# Designing a minibinder against a bacterial PIN domain-containing protein

The target is a bacterial PIN domain-containing protein: MAKHLIDTDLYIDLIQSGTTLPLIREIYDKDAPGIYFSSVVAQELLAGARSPAGKRRVEILFRPFEKVGRVVTPSHNQWKAAGGILAKVRKDRPDLKSKLPALVNDCLLALTARSLGATLYTRNRDDFMLLQSVRSFSLVVIT

Starting minibinder: MVTEEELERFLRELEEFLRNNGVDDSVKALIDDLIAELRGGGDDTEIVYLMAYFILRYFREELRRRRRRRRRRRRR

This is the structural model for those sequences.
């Protein structure tokens, strides 16, 4: 079974404009039992919701994954590994020091994909290719 | 953009799936809520449609995989 994990940015575009609906449907259509939803993505979407209606849209999106047991949450070991990745980025790229707090969630998503053997789908080429240079995981960048 | 015609066809497909296949009570409740939301029509219709689509594809694939696994386990 092929496994898939979708980054927050693709779901944001779905909620705000619907532009990613055909792409996400294509992923769901071929591999629905292998689609996972990260609790990291859920919290990012909820944090970005500006209204009760926006919160409801986010809940419509992730509740089906809850019902079928396809929500994944970063483990303690994945939190520790994220710290290691960020320490290496800090050492190798000191110019990115101020960005490190903003990379925590990306690290957790990449490590989730690695642990599941899943492909991560994102539009954020730069951040995830940087993380991929430190730790391997399967990545598809959507243009 | 899901047309009204596409939505009605999808709703019939989803109801037929529920009629012909057993799902547990919590999943049935979820699907029934999604059907009600789609029939009510609102600003969220495309997201609700996508999530109902996900659930239908999920259970169709799960049923297909269960039949395949049973054939492999029977040693024939």
């Amino acid at each position: 079974m092929a496994k898939h994990l979708i980054d927050t940015d693709l779901y944001i575009d779905l909620i705000q404009s619907g532009t990613t609906l055909p792409l996400i449907r294509e992923i769901y259509d071929k591999d629905a039992p292998g689609i996972y939803f990260s609790s990291v993505v859920a919290q990012e979407l909820l944090a970005g919701a500006r209204s009760p209606a926006g919160k409801r849209r986010v809940e419509i999106l992730f509740r089906p994954f809850e019902k079928v047991g396809r929500v994944v949450t970063p483990s303690h070991n994945q939190w520790k590994a994220a710290g290691g990745i960020l320490a290496k980025v800090r050492k190798d790229r000191p110019d990115l020091k101020s960005k490190l707090p903003a990379l925590v969630n990306d690290c957790l998503l990449a490590l989730t994909a690695r642990s599941l053997g899943a492909t991560l789908y994102t539009r954020n080429r730069d951040d995830f290719m940087l993380l991929q240079s430190v730790r391997s995981f399967s990545l598809v960048v959507i243009t | 953009m899901v047309t009204e015609e596409e939505l009605e066809r999808f709703l019939r497909e989803l109801e037929e799936f529920l009629r012909n296949n057993g799902v547990d009570d919590s999943v049935k409740a979820l699907i029934d809520d999604l059907i009600a939301e789609l029939r009510g029509g609102g600003d969220d219709t495309e997201i609700v449609y996508l999530m109902a689509y996900f659930i239908l594809r999920y259970f169709r694939e799960e049923l297909r995989r269960r039949r395949r696994r049973r054939r492999r386990r029977r040693r024939r």

All structures and binding outcomes here are computer predictions, not measurements.

## F54V, Y58F and E62F

With F54V, Y58F and E62F in helix 3, predicted binding is far weaker than for the starting design, our template. Binder F54 sits among target Y28, A32, I35, P64, F65 and V68, while binder Y58 hydrogen-bonds to the target's V68 backbone. Losing the first ring or the tyrosine hydroxyl could matter, but the mutant cannot be placed reliably.

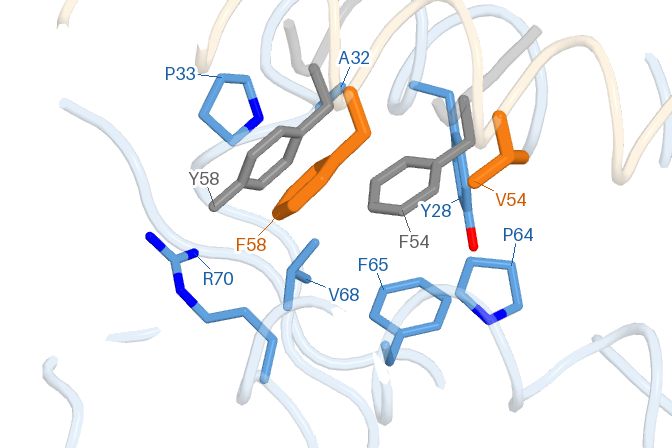
Y58F and F54V, with old side chains gray, new ones orange, and target residues including Y28, P33 and V68 blue. In every panel, a dashed line is a polar contact in that particular model; only those that persist from model to model count as bonds in the text.

## D44E and E61L

D44E with E61L underperforms in silico. The binder's loop residue D44 forms salt bridges with target R56 and R57, which the longer glutamate loses. Position 61 still touches target P33, so the lost charge pairing is the more visible explanation.

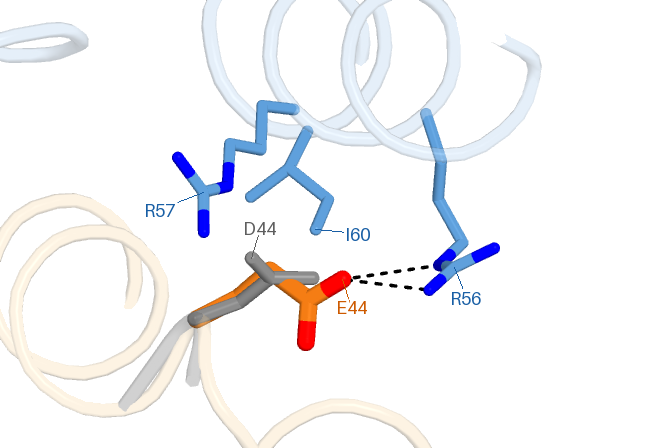
D44E beside target R56, R57 and I60.

## D44Q and L50I

Combining D44Q and L50I is predicted to be very damaging. Neutral glutamine gives up the loop's salt bridges. In helix 3, isoleucine 50 trades target L14 for L21, and its branching near the backbone may suit a helix less well. Either change could be responsible.

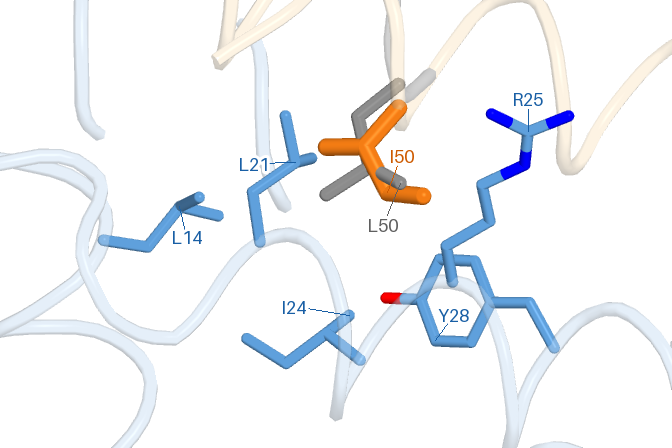
L50I among target L14, L21, I24, R25 and Y28.

## M51F and F54L

M51F plus F54L is expected to reduce affinity sharply. The binder's flexible M51 fits among target Y28, I60, L61, P64 and F65. A rigid ring might crowd that space while leucine underfills the adjoining pocket, although no dependable bound structure emerges.

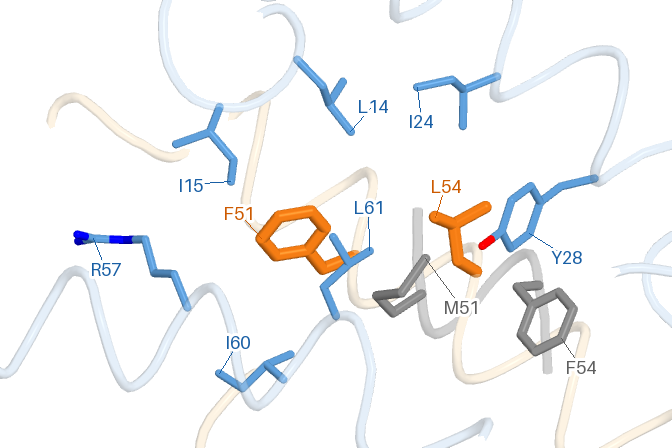
M51F and F54L with target residues including Y28, I60 and L61.

## Y49Q and R57W

Predicted binding is weaker with Y49Q and R57W. Position 49 only grazes target R25 either way. Binder R57, however, holds target D29 through a salt bridge and a backbone hydrogen bond. Tryptophan instead touches target A32, probably a poor exchange.

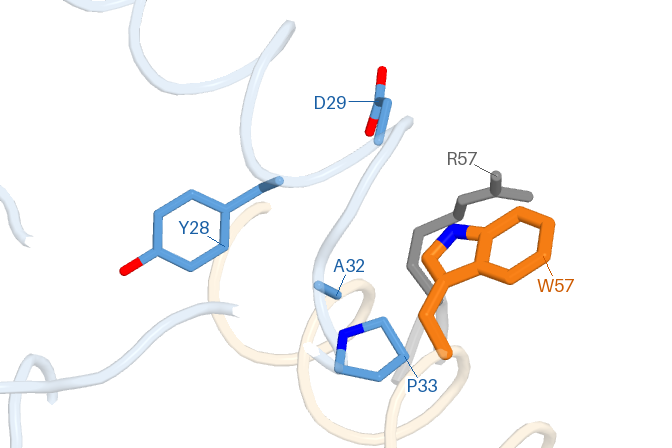
Binder R57W near target Y28, D29, A32 and P33.

## I47D and E62I

The mutant carrying I47D and E62I is a far poorer predicted binder, with no trustworthy placement. Binder I47 lies against target I15, R57 and I60, whereas binder E62 meets target P33. Putting a charge among the isoleucines is plausibly the greater cost.

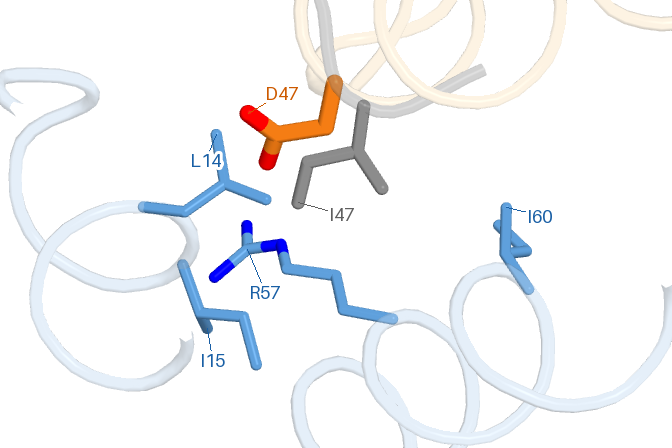
I47D laid onto the earlier design's pose, beside target L14, I15, R57 and I60.

## D44F and E61P

D44F with E61P is predicted to be tolerated, and the template stays. Phenylalanine loses the salt bridges but reaches target I15, while binder D43 pairs with target R57, perhaps compensating. Proline 61 largely withdraws from target P33.

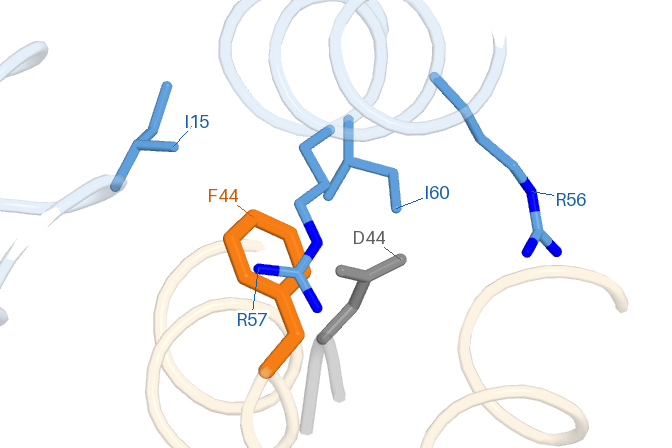
D44F with target I15, R56, R57 and I60.

## L30F, M51A and Y58R

Together, L30F, M51A and Y58R are expected to reduce affinity. Binder F30 in helix 2 gains target R63, but alanine 51 retains only target P64 from methionine's hydrophobic surroundings. Arginine 58 loses the backbone hydrogen bond and brings positive charge near target R70. Both a cavity and repulsion may contribute.

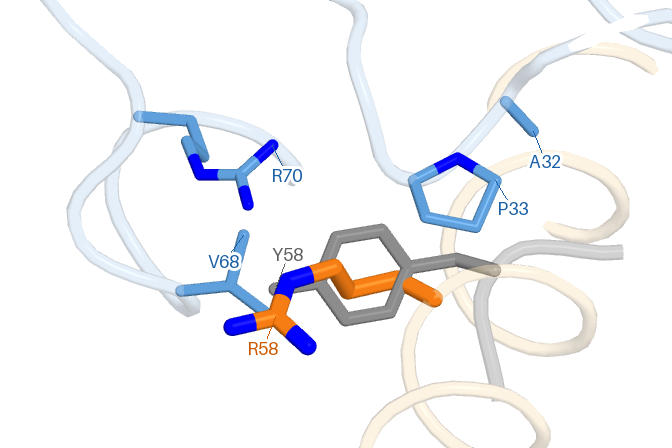
Y58R beside target A32, P33, V68 and R70.

## V48W, E61K and R65N

The V48W, E61K and R65N mutant underperforms in silico, despite a new salt bridge from binder K61 to target D31. Tryptophan 48 touches target I60 as valine did, and asparagine 65 lets go of target M1 and P33. The contacts single out no cause.

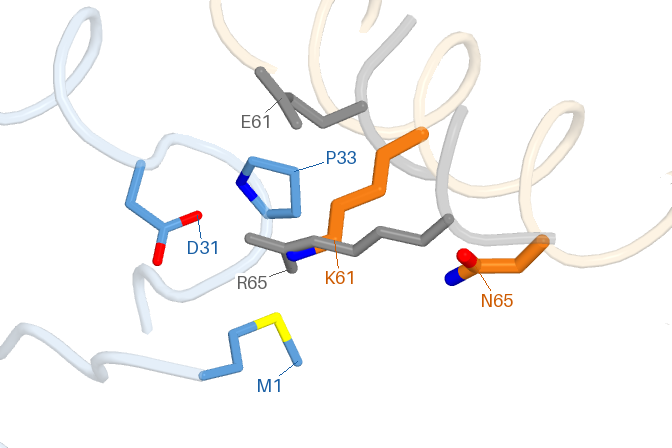
E61K and R65N near target M1, D31 and P33.

## I55W and Y58F

I55W and Y58F make predicted binding much weaker. Tryptophan extends beyond target P64 to K67 and V68, but phenylalanine 58 loses the hydrogen bond and its contact with target A32 and P33. Binder D44 and I47 also leave target I60, suggesting that the helix shifts.

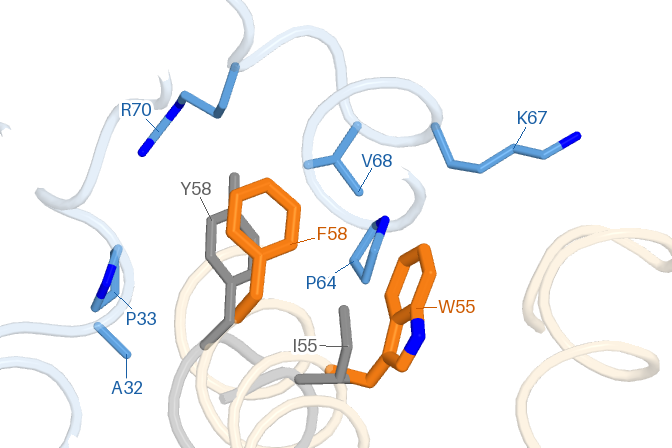
Y58F and I55W with target residues including P33, P64 and V68.

## V27I and Y49N

Predicted binding is about the same with V27I and Y49N, so neither is kept. Before and after, these positions merely brush target K67 and R25, respectively. Their peripheral location probably explains the tolerance.

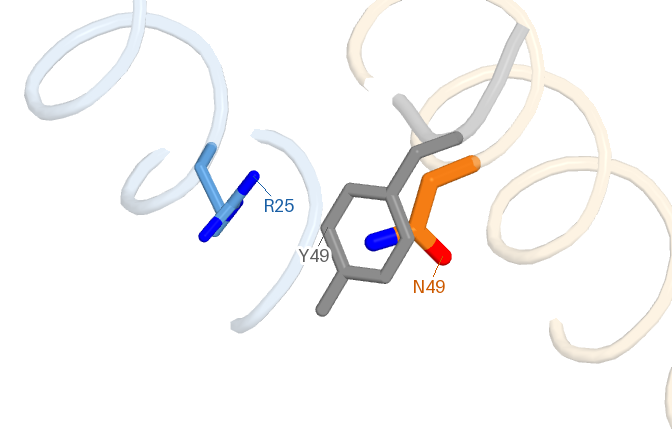
Y49N beside target R25.

## F54P and E61T

F54P with E61T is predicted to be severely damaging, and the complex cannot be modelled with confidence. Proline removes the central aromatic ring and lacks the amide hydrogen a helix needs. It is the likelier culprit, since binder E61 only meets target P33.

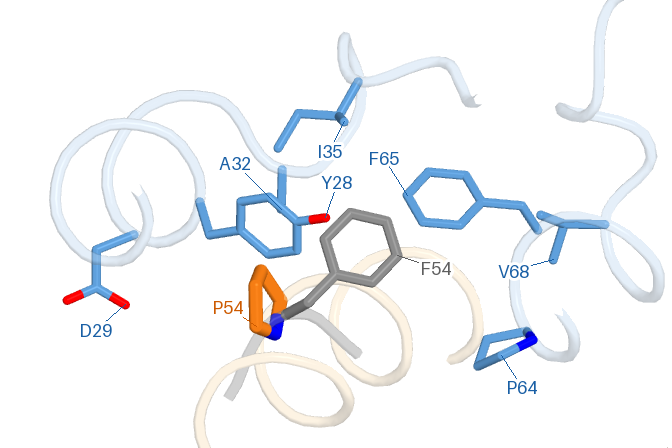
F54P among target residues including Y28, I35 and F65.

## Y53R and F59T

Y53R with F59T is predicted to be advantageous, and this mutant becomes the template. Arginine 53 replaces tyrosine's hydrogen bond to target D29 with a salt bridge, though it lies near the positive target R25. Threonine 59 gives up target V68. The new charge pair may outweigh these costs, but neither change is tested alone.

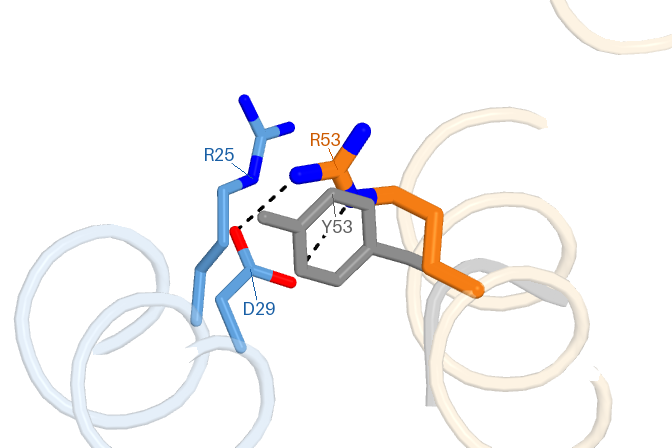
Y53R with target R25 and D29.

## L14A, D33E and F54W

The binder changes L14A, D33E and F54W are expected to enhance affinity, and all enter the template. Tryptophan keeps phenylalanine's neighbours, regains target V68 and hydrogen-bonds to the target's A32 backbone, something its indole NH allows. In helix 2, glutamate 33 forms a salt bridge with target R63. Both plausibly help, while binder position 14 makes no lasting target contact.

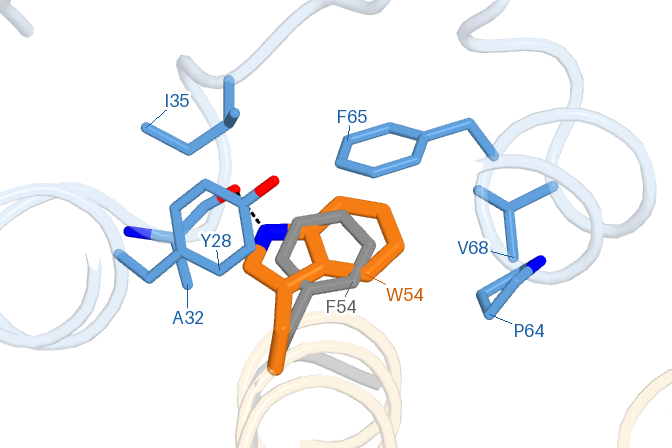
F54W among target Y28, A32, I35, P64, F65 and V68.

## E6K, Y49E and L50I

Against this new template, E6K, Y49E and L50I give a poorer predicted binder. Charge reversal in helix 1 breaks the salt bridge from binder E6 to target R25, and glutamate 49 does not replace it. Isoleucine 50 loses target L21 and I24, and binder R53 parts from target D29. Any of these losses could contribute.

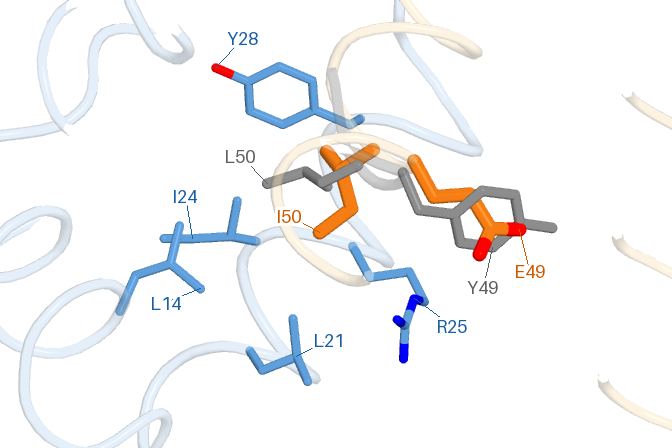
L50I and Y49E near target residues including L21, I24 and R25.

## E33P, V48P and L50Q

E33P, V48P and L50Q together underperform heavily in silico. The salt bridge to target R63 disappears, contact with target I60 fades at position 48, and polar glutamine loses target I24 and Y28. The prolines may also distort helices 2 and 3.

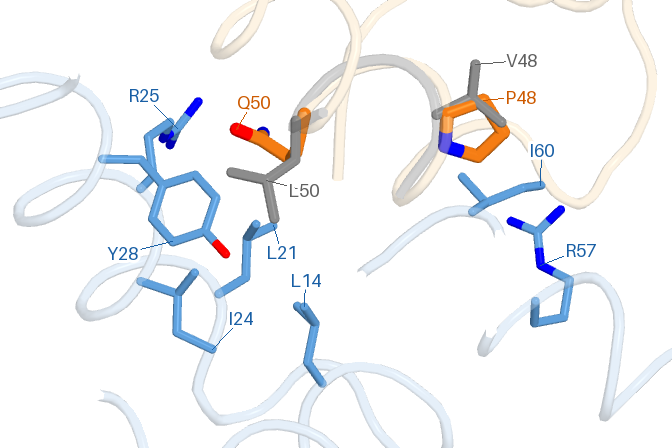
L50Q and V48P with target residues including I24, Y28 and I60.

## G40A, E46D and L50F

G40A, E46D and L50F leave expected affinity essentially unchanged and are not carried forward. Aspartate 46 loses target L21, and position 40 stays off the interface. Phenylalanine 50 keeps target Y28 and finds target L14 and T20, suggesting that another large hydrophobic residue can serve here.

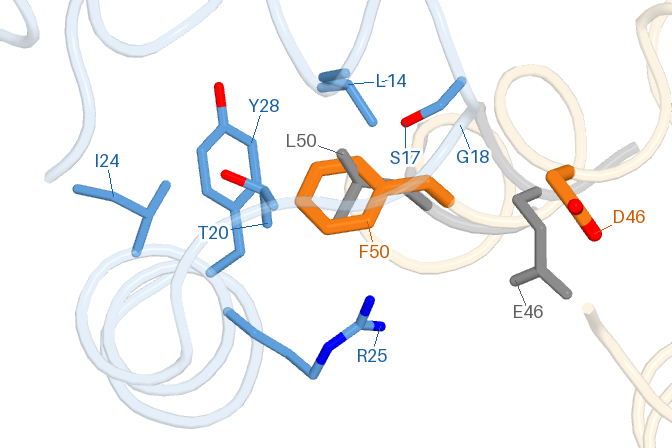
L50F and E46D near target residues including L14, S17, T20 and Y28.

## S26R, E37M and R65E

S26R, E37M and R65E are predicted to be neutral together, leaving the template as it is. Position 26 still skims target K67, methionine 37 settles against target I60, and glutamate 65 removes a positive charge near target R70. These positions appear peripheral.

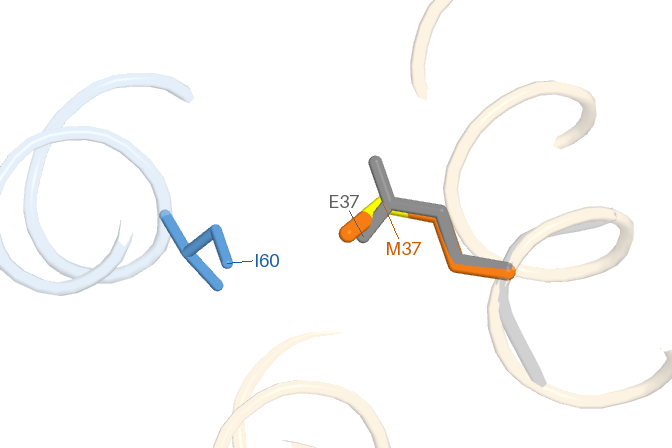
E37M beside target I60.

## What this target wants from a binder

The best design carries L14A, D33E, Y53R, F54W and F59T. Its interface is confidently modelled, and its predicted binding is far stronger than at the start.

Final sequence: MVTEEELERFLREAEEFLRNNGVDDSVKALIDELIAELRGGGDDTEIVYLMARWILRYTREELRRRRRRRRRRRRR

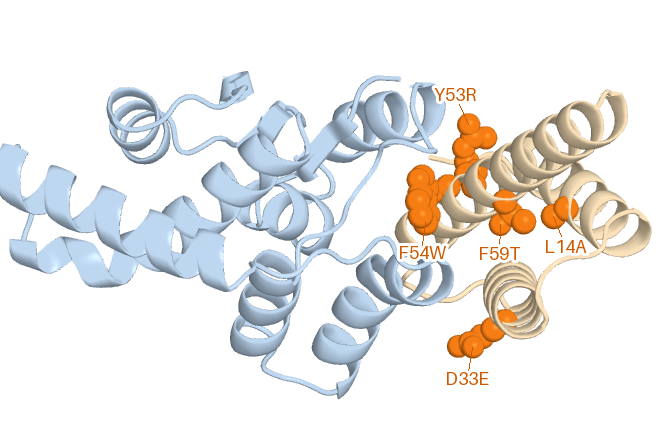
The final complex, with the target pale blue, the binder pale orange and the changed side chains as orange spheres.

The predictions favor a hydrophobic face on binder helix 3: isoleucine at 47, leucine or perhaps phenylalanine at 50, flexible methionine at 51, and a large aromatic at 54. Tryptophan there both fills the pocket around target Y28 and F65 and bonds to the target's backbone. Tyrosine is favored at 58, where it finally hydrogen-bonds to target R70.

Around this face, they favor complementary charges: binder R53 and R57 opposite target D29, and binder E6, E33 and D44 opposite target R25, R63 and R57, respectively. Phenylalanine also appears tolerable at 44.

They disfavor shrinking binder residues 51 or 54, polar side chains at 47 or 50, isoleucine at 50, and proline within the helical core of the interface. Because every mutant combines changes, these preferences for individual positions remain inferences.